The target is a YueH-like protein from Paenibacillaceae.

Target sequence: MNVTIIHAEMTQDPEKGYKGSVQFEVEGHKQPYEIILQLTSIRGTTWDYSLHFAKESGSEEQINAVEKAIEEDDDLFDDLIDAAAATLPEDEEA

Starting nanobody, numbered sequentially along the chain: QVQLVETGGGLVQAGGSLRLSCATSGFELSRYIGGWYRQAPGKERELVASILRTGNTLYADSVKGRFTISRDNAKNTISLEMNSLKPDDTAVYYCNIGGGPDEDKNNWGQGTQVTVSS

The predicted pose of the binder on its target:
Amino acid sequence: MNVTIIHAEMTQDPEKGYKGSVQFEVEGHKQPYEIILQLTSIRGTTWDYSLHFAKESGSEEQINAVEKAIEEDDDLFDDLIDAAAATLPEDEEA
Amino acid sequence: QVQLVETGGGLVQAGGSLRLSCATSGFELSRYIGGWYRQAPGKERELVASILRTGNTLYADSVKGRFTISRDNAKNTISLEMNSLKPDDTAVYYCNIGGGPDEDKNNWGQGTQVTVSS
């Protein structure tokens, strides 16, 4: 599955931990997607996610395939997390 | 077989430093997310620091500027440098390795005690 990042961001909240948003396209798919990522420490290093269309609804078969790829390809999921984390400002505490 | 072994805990005075180390085996460390978590008595386990596959680091607010997570893929270790320690840092510290959305791939060490006296 060939993914192109359109936009990424991540914020830190004292109560929610880290929350990220990545908008991306998949080659051959009708509509772009957005994945919301959240780390709350409940599941260790495992991030929670929700996946939806970024703008207009596309193909349900195609978004189901993206969800399956995320569940089966750890590199894909972790790459989305990294893309969001890379947008954090260089920590001023450095 | 995946194994995680924490070392480096102990008793230290407030303001002191410790270095925790997590020796990993049974997998290729470079493909995974690493992290340090801690749990004080009567409290829930909380994130201390995480290091992502590309080297991006995340920290709890309470430790920013004092703690540094690092990874050495050649030595299969994840380390936590702890400086300016406070009594509130007293806890059992756990190494964690994971990846993807599946909790079944989370692996935890048995923990190492850190005690900071005032």
């Amino acid at each position: 599955m060939n993914v192109t990042i359109i936009h990424a961001e991540m914020t830190q909240d004292p109560e929610k931990g880290y929350k990220g948003s990545v908008q991306f396209e998949v080659e051959g798919h009708k509509q772009p997607y957005e994945i919301i990522l959240q780390l709350t420490s409940i599941r260790g290093t495992t991030w929670d996610y929700s996946l939806h269309f970024a703008k207009e609804s596309g193909s349900e078969e195609q978004i189901n395939a993206v969800e399956k790829a995320i569940e089966e390809d750890d590199d894909l999921f972790d790459d989305l997390i990294d893309a969001a984390a890379a947008t954090l400002p260089e920590d001023e505490e450095a | 077989q995946v194994q995680l072994v924490e070392t480096g805990g102990g008793l230290v005075q407030a303001g002191g430093s410790l270095r925790l180390s997590c020796a990993t085996s049974g997998f290729e460390l470079s493909r995974y997310i690493g992290g340090w978590y801690r749990q004080a008595p009567g409290k829930e386990r909380e994130l201390v620091a995480s290091i992502l596959r590309t080297g991006n680091t995340l920290y709890a607010d309470s430790v920013k500027g004092r703690f540094t997570i690092s990874r050495d893929n050649a030595k299969n270790t994840i380390s936590l440098e702890m400086n300016s320690l406070k009594p509130d840092d007293t806890a059992v510290y756990y190494c964690n390795i994971g990846g993807g959305p599946d909790e079944d791939k989370n692996n935890w060490g048995q923990g190492t005690q850190v005690t900071v006296s005032s």

Every structure and outcome here comes from prediction, and no affinity has been measured.

In silico, I33L+G100P should sharply lower affinity for the target. In the starting design, the binder's I33 in CDR1 rests against target T45 and D78, while the backbone of its G100 in CDR3 hydrogen-bonds to D78. The mutant has no reliably modelled binding mode. Proline lacks a backbone NH and restricts the loop, which could cost that bond, but leucine's different branching may also matter. The starting design remains the current lead.

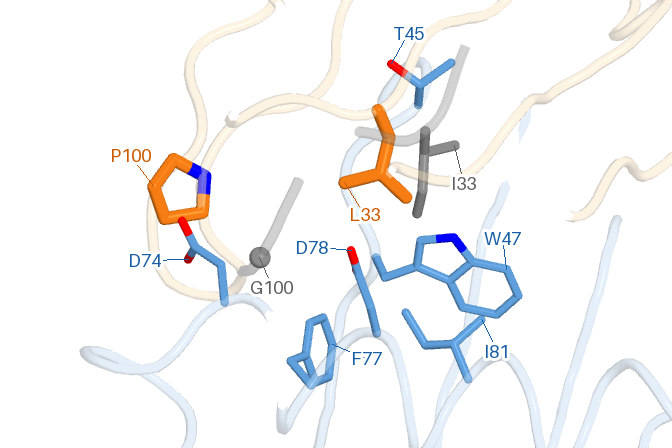
I33L+G100P near target T45, W47, D74 and D78, with old side chains in gray, new ones in orange and target residues in blue. The close-ups each come from a single predicted structure, whose polar contacts are dashed; a bond that most other predictions lack is treated as absent in the text.

Change: L52I. Predicted effect on the binder's hold on the target: looser. The CDR2 leucine lies against target helix residues I81 and D82, whereas the isoleucine meets target Y18 in a shifted pose. The binder's R53 trades its salt bridges with D75 and D79 for one with D82, and its R31 gains one with D78. Both side chains are hydrophobic and equal in size, so shape is the likely issue: isoleucine branches closer to the backbone and may fit the helix less well.

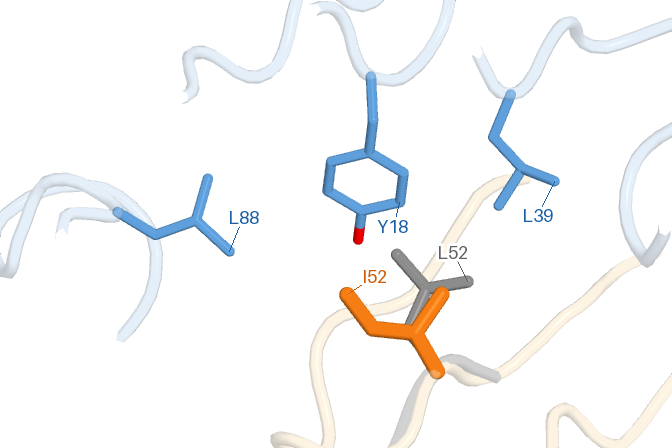
L52I with target Y18, L39 and L88, the old binder overlaid on the new pose.

The G98Y variant is a drop, predicted to bind the target far worse. The binder's G98 in CDR3 makes a backbone hydrogen bond to target T45, and with tyrosine there the complex cannot be placed with confidence. Glycine lets a backbone come very close to its partner, and there is probably no room here for an aromatic ring.

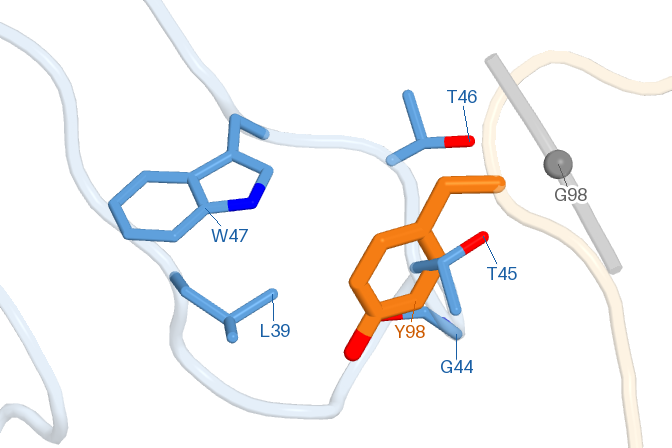
G98Y overlaid on the earlier pose, beside target G44, T45, T46 and W47.

In silico, K105G+N106D should lower affinity for the target considerably. In CDR3, K105 forms a salt bridge with target D74, and N106 hydrogen-bonds to T45, T46 and the backbone of R43 and T45. No dependable pose emerges for the mutant. Glycine removes a positive charge, while aspartate replaces a hydrogen-bond donor with a negative group near an already acidic target. Either swap could be responsible.

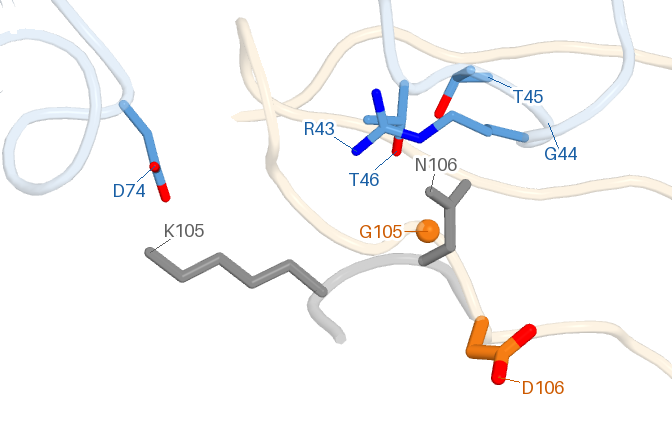
K105G+N106D overlaid on the earlier pose, near target R43, T45, T46 and D74.

Change: I33V. Modelled effect on the binder's hold on the target: looser. Valine is one carbon shorter than isoleucine and only grazes target T45 and D78. In the binder's CDR3, N96 also loses its hydrogen bond to the T45 backbone, and G98 loses its backbone bond to the same residue. The fuller side chain seems to help seat this target loop against CDR3.

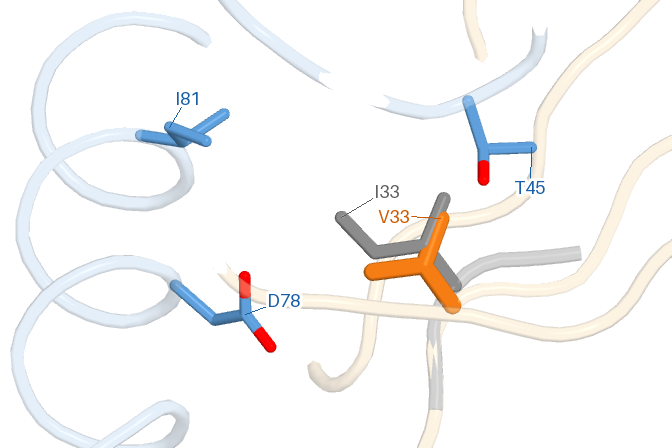
I33V beside target T45, D78 and I81.

The R31W+N106F variant is a drop, expected to bind the target much worse. The binder's R31 in CDR1 pairs with target D75, and its N106 ties CDR3 to the target's R43–T46 loop. The mutant's placement is too uncertain to read contacts from. Tryptophan cannot form the salt bridge and phenylalanine cannot replace the amide's hydrogen bonds, so both swaps plausibly hurt, in unknown proportion.

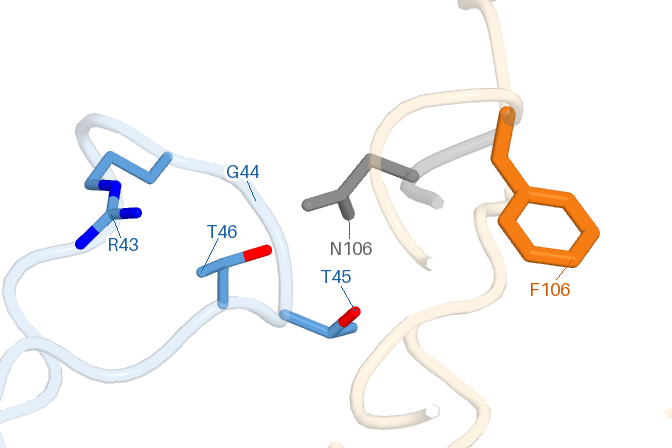
N106F overlaid on the earlier pose, next to target R43, G44, T45 and T46.

In silico, I33E+P101M should leave affinity for the target about where it is. The glutamate gives up isoleucine's contacts with target T45 and D78 and hydrogen-bonds to W47. In CDR3, methionine occupies the same patch as proline, against target Y49, I70, E71 and F77, which suits a nonpolar side chain. The pose shifts: binder L52 leaves I81 and D82 for Y18, R53 exchanges D75 for D82, and N56 reaches L88. Gains and losses may cancel, so neither swap is shown to be neutral alone, and neither is kept.

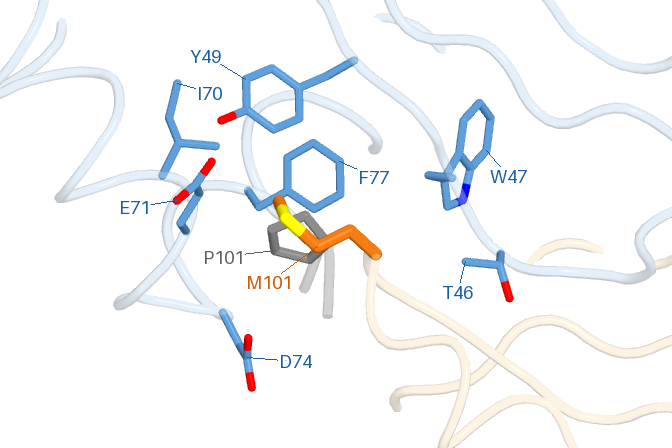
P101M among target Y49, I70, E71 and F77.

Change: R53K+N106L. Predicted effect on the binder's hold on the target: much looser. R53 in CDR2 lies along target D75 and D78, makes salt bridges with D75 and D79, and hydrogen-bonds to the D75 backbone. The mutant yields no trustworthy complex. Lysine keeps the charge but lacks arginine's broad guanidinium group, which can span several acceptors. Leucine, meanwhile, resembles N106 in size but cannot make its side-chain hydrogen bonds to the target loop. The two effects cannot be separated.

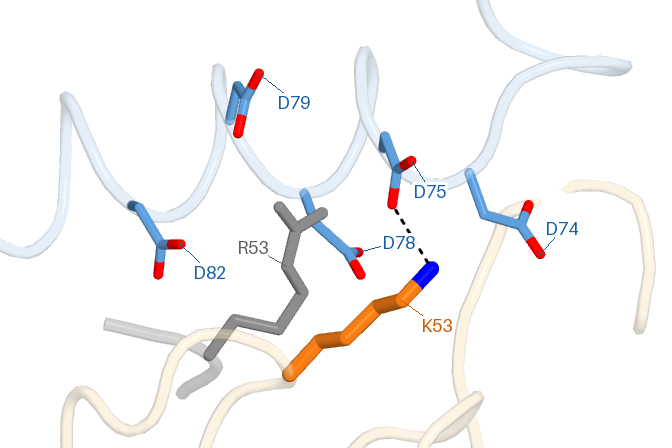
R53K facing target D74, D75, D78, D79 and D82.

The I33Y variant is a drop, computed to bind the target worse. Where isoleucine simply rests on target T45 and D78, tyrosine reaches W47 and I81, hydrogen-bonds to D78 and makes a backbone bond to T45. That looks richer locally, but the binder's R31 and R53 both switch their salt bridges from D75 to D74, and its L52 loses D82. The ring may disturb the surrounding fit by more than its new contacts repay.

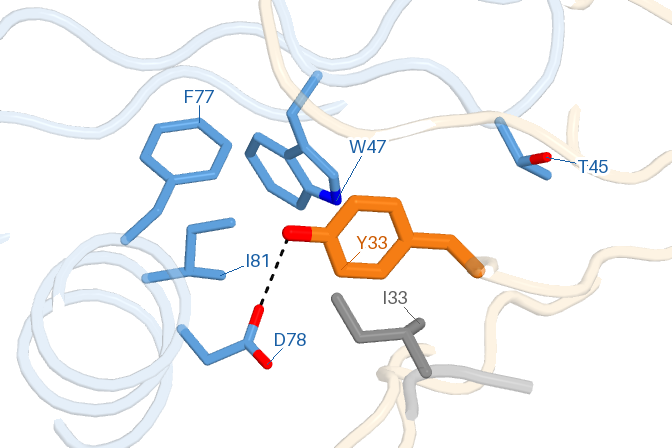
I33Y with target T45, W47, F77, D78 and I81.

In silico, L58T should greatly lower affinity for the target. L58 in CDR2 sits against the aromatic rings of target Y18 and W47, and the threonine mutant has no convincing docked arrangement. Threonine is shorter, polar and branched near the backbone, so it probably leaves this hydrophobic surface poorly covered. As a lone swap, it marks position 58 as a likely anchor.

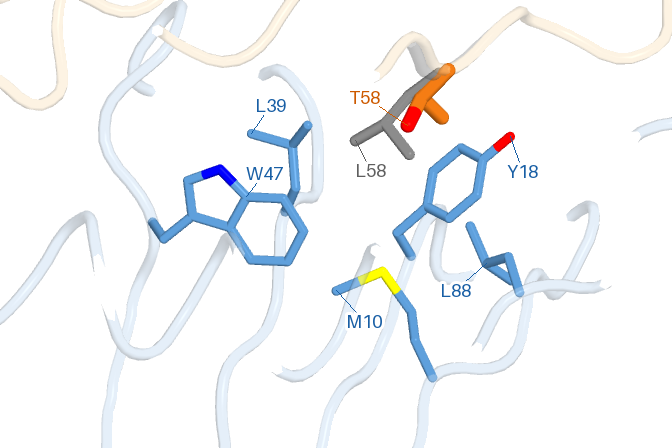
L58T overlaid on the earlier pose, with target M10, Y18, L39, W47 and L88.

Change: N56K+I97V. Predicted effect on the binder's hold on the target: much tighter. N56 in CDR2 touches only target A85. Lysine keeps that contact, extends along L88 and hydrogen-bonds to the backbone of L88 and P89, where carbonyl oxygens just beyond the helix suit its ammonium group. Position 97 in CDR3 scarcely reaches target T45 with either side chain.

Elsewhere, binder R53 adds a salt bridge with D82 and D61 meets target P14, while I33 loses D78, L52 loses D82 and T54 loses its hydrogen bond to D82. The contacts point to lysine as the likelier contributor, but no mutant isolates it. Both swaps are carried forward, and this becomes the current lead.

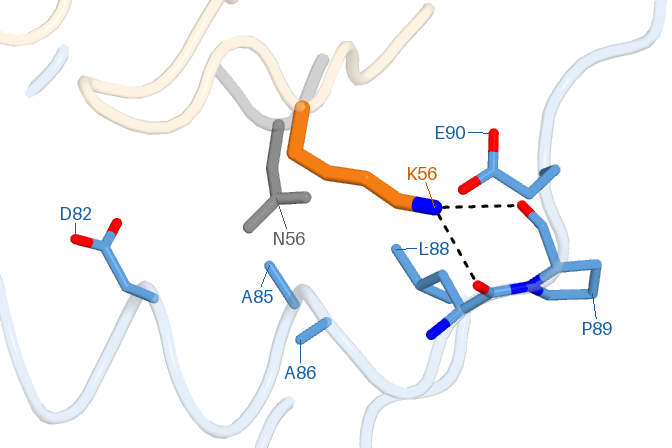
N56K beside target A85, L88, P89 and E90.

The I33T+Y59N variant is a drop, predicted to bind the target far worse than the current lead. Threonine still touches target T45, and asparagine at CDR2 position 59 keeps tyrosine's backbone hydrogen bonds to target Q12 and Y18. The binder's K56 loses its bond to the P89 backbone and its framework L47 loses target L39, while R53 gains a salt bridge with D78. These modest changes do not explain so large a decline.

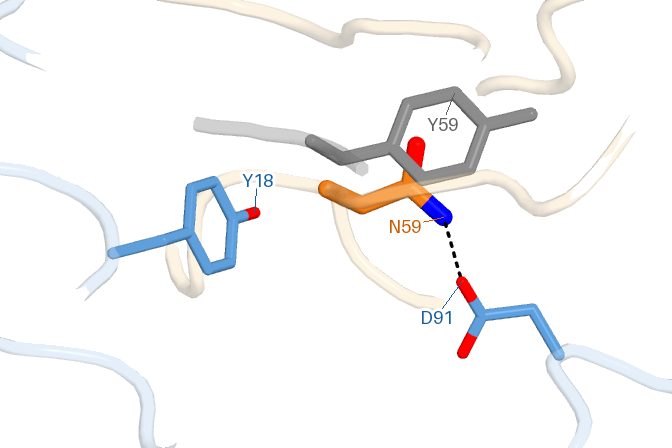
Y59N with target Y18 and D91.

In silico, G99A should raise affinity for the target. The CDR3 glycine hardly meets target D74 and D78, whereas alanine's methyl group settles against D74. Contact between binder L47 and target L39 is lost. The methyl probably fills a small gap, and may also reduce the loop's flexibility. G99A joins N56K+I97V in the current lead.

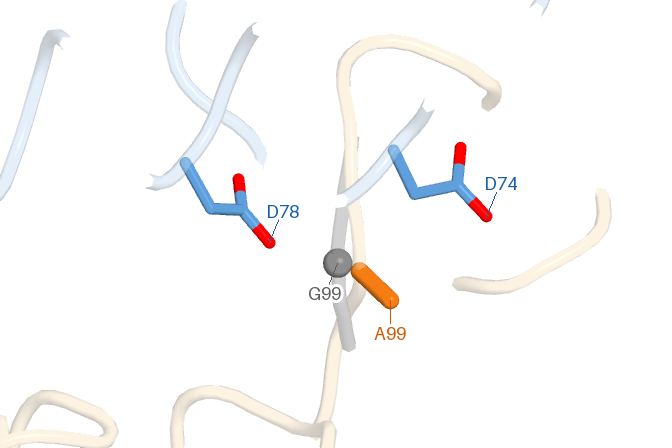
G99A next to target D74 and D78.

Change: L58V+K105Y. Expected effect on the binder's hold on the target: far looser. In the current lead, L58 covers target Y18 and W47, and K105 pairs with target D74. The mutant cannot be positioned reliably. Valine is hydrophobic but short and branched like threonine, so it may likewise fall short of the rings. Tyrosine also removes the salt bridge, however, so the loss cannot be assigned to position 58 alone.

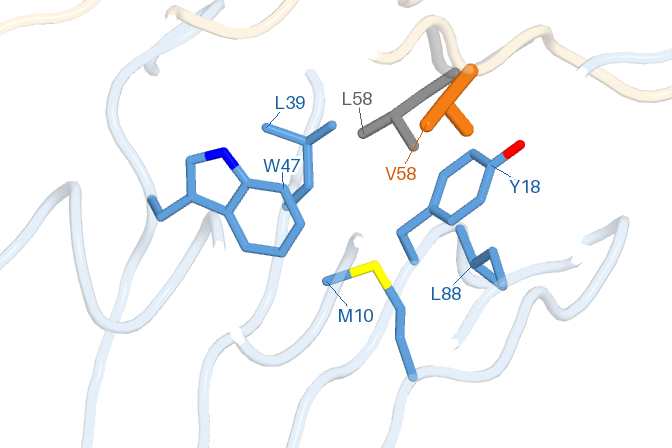
L58V overlaid on the earlier pose, with target M10, Y18, L39, W47 and L88.

The P101K variant is a drop, modelled as binding the target worse. The binder's proline nestles among target Y49, I70, E71 and F77, with a backbone hydrogen bond to R43. Lysine loses I70 and that bond, and forms no salt bridge with E71. Binder A99 and G100 gain backbone bonds to T45 and W47, but Y37 and N96 lose bonds to T45, and L47 loses its bond to S41. Since methionine kept the whole patch earlier, charge may be more of a problem than the absence of proline.

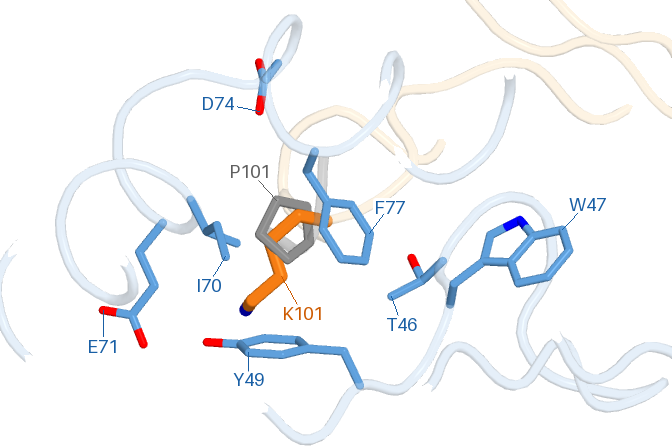
P101K among target Y49, I70, E71 and F77.

In silico, K56S+N106G should lower affinity for the target steeply. In the current lead, K56 lies along target A85 and L88 and bonds to the backbone of L88 and P89, while N106 bonds to target T46 and the R43 backbone. No credible pose is found for the mutant. Serine is probably too short to match lysine's reach, and glycine has no amide side chain to offer, so either loss could account for the result.

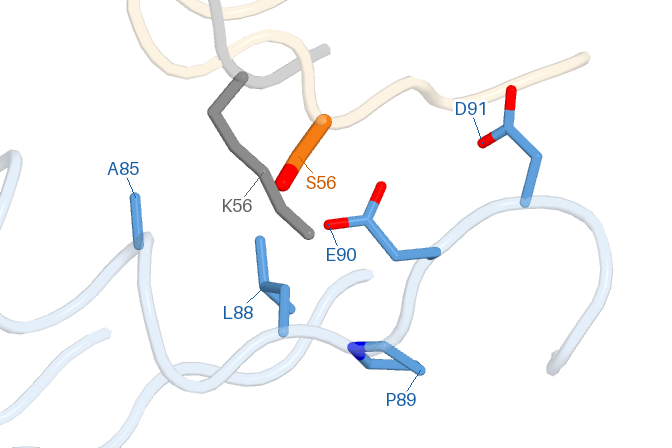
K56S near target A85, L88, P89 and E90.

The best design overall is the starting nanobody with N56K+I97V+G99A. It is predicted to bind far better than the start, and its interface is modelled with confidence.

Final sequence: QVQLVETGGGLVQAGGSLRLSCATSGFELSRYIGGWYRQAPGKERELVASILRTGKTLYADSVKGRFTISRDNAKNTISLEMNSLKPDDTAVYYCNVGAGPDEDKNNWGQGTQVTVSS

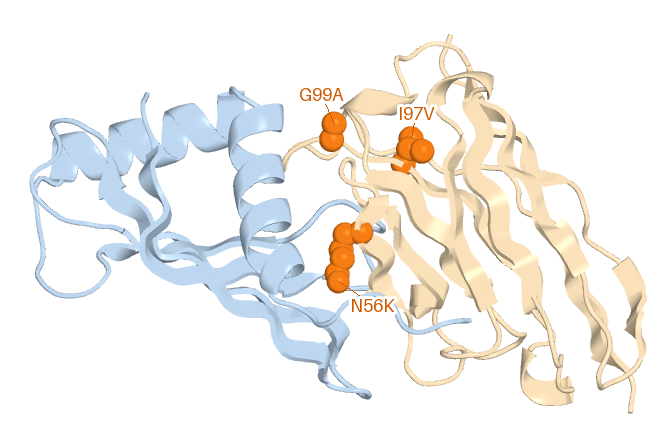
The whole final complex, with the target in pale blue, the binder in pale orange and the side chains that differ from the start as orange spheres.

Against this target, the predictions favor positive side chains facing the acidic helix: binder R31 at D75, R53 at D75, D79 and D82, and K105 at D74. They also favor a long, positive side chain at binder position 56 to reach the backbone of target L88 and P89. These charges were only ever changed alongside other swaps, so their individual worth is inferred.

The nonpolar contacts appear to need particular shapes: binder L58 against target Y18 and W47, L52 against I81, I33 against T45, and P101 in the patch formed by Y49, I70 and F77. Methionine may also serve at 101. The target's S41–T46 loop is held largely by hydrogen bonds from framework Y37 and L47 and from CDR3 N96, G98 and N106. Every mutant lacking N106 fares far worse in the models, though each carries a second swap. Small residues suit the middle of CDR3, with glycine at 98 and 100 and alanine at 99.

The predictions argue against bulk at 98, short branched side chains at 58, isoleucine at 52, lysine at 101, and valine or tyrosine at 33. They also caution against trading the binder's salt bridges and loop hydrogen bonds for hydrophobic bulk.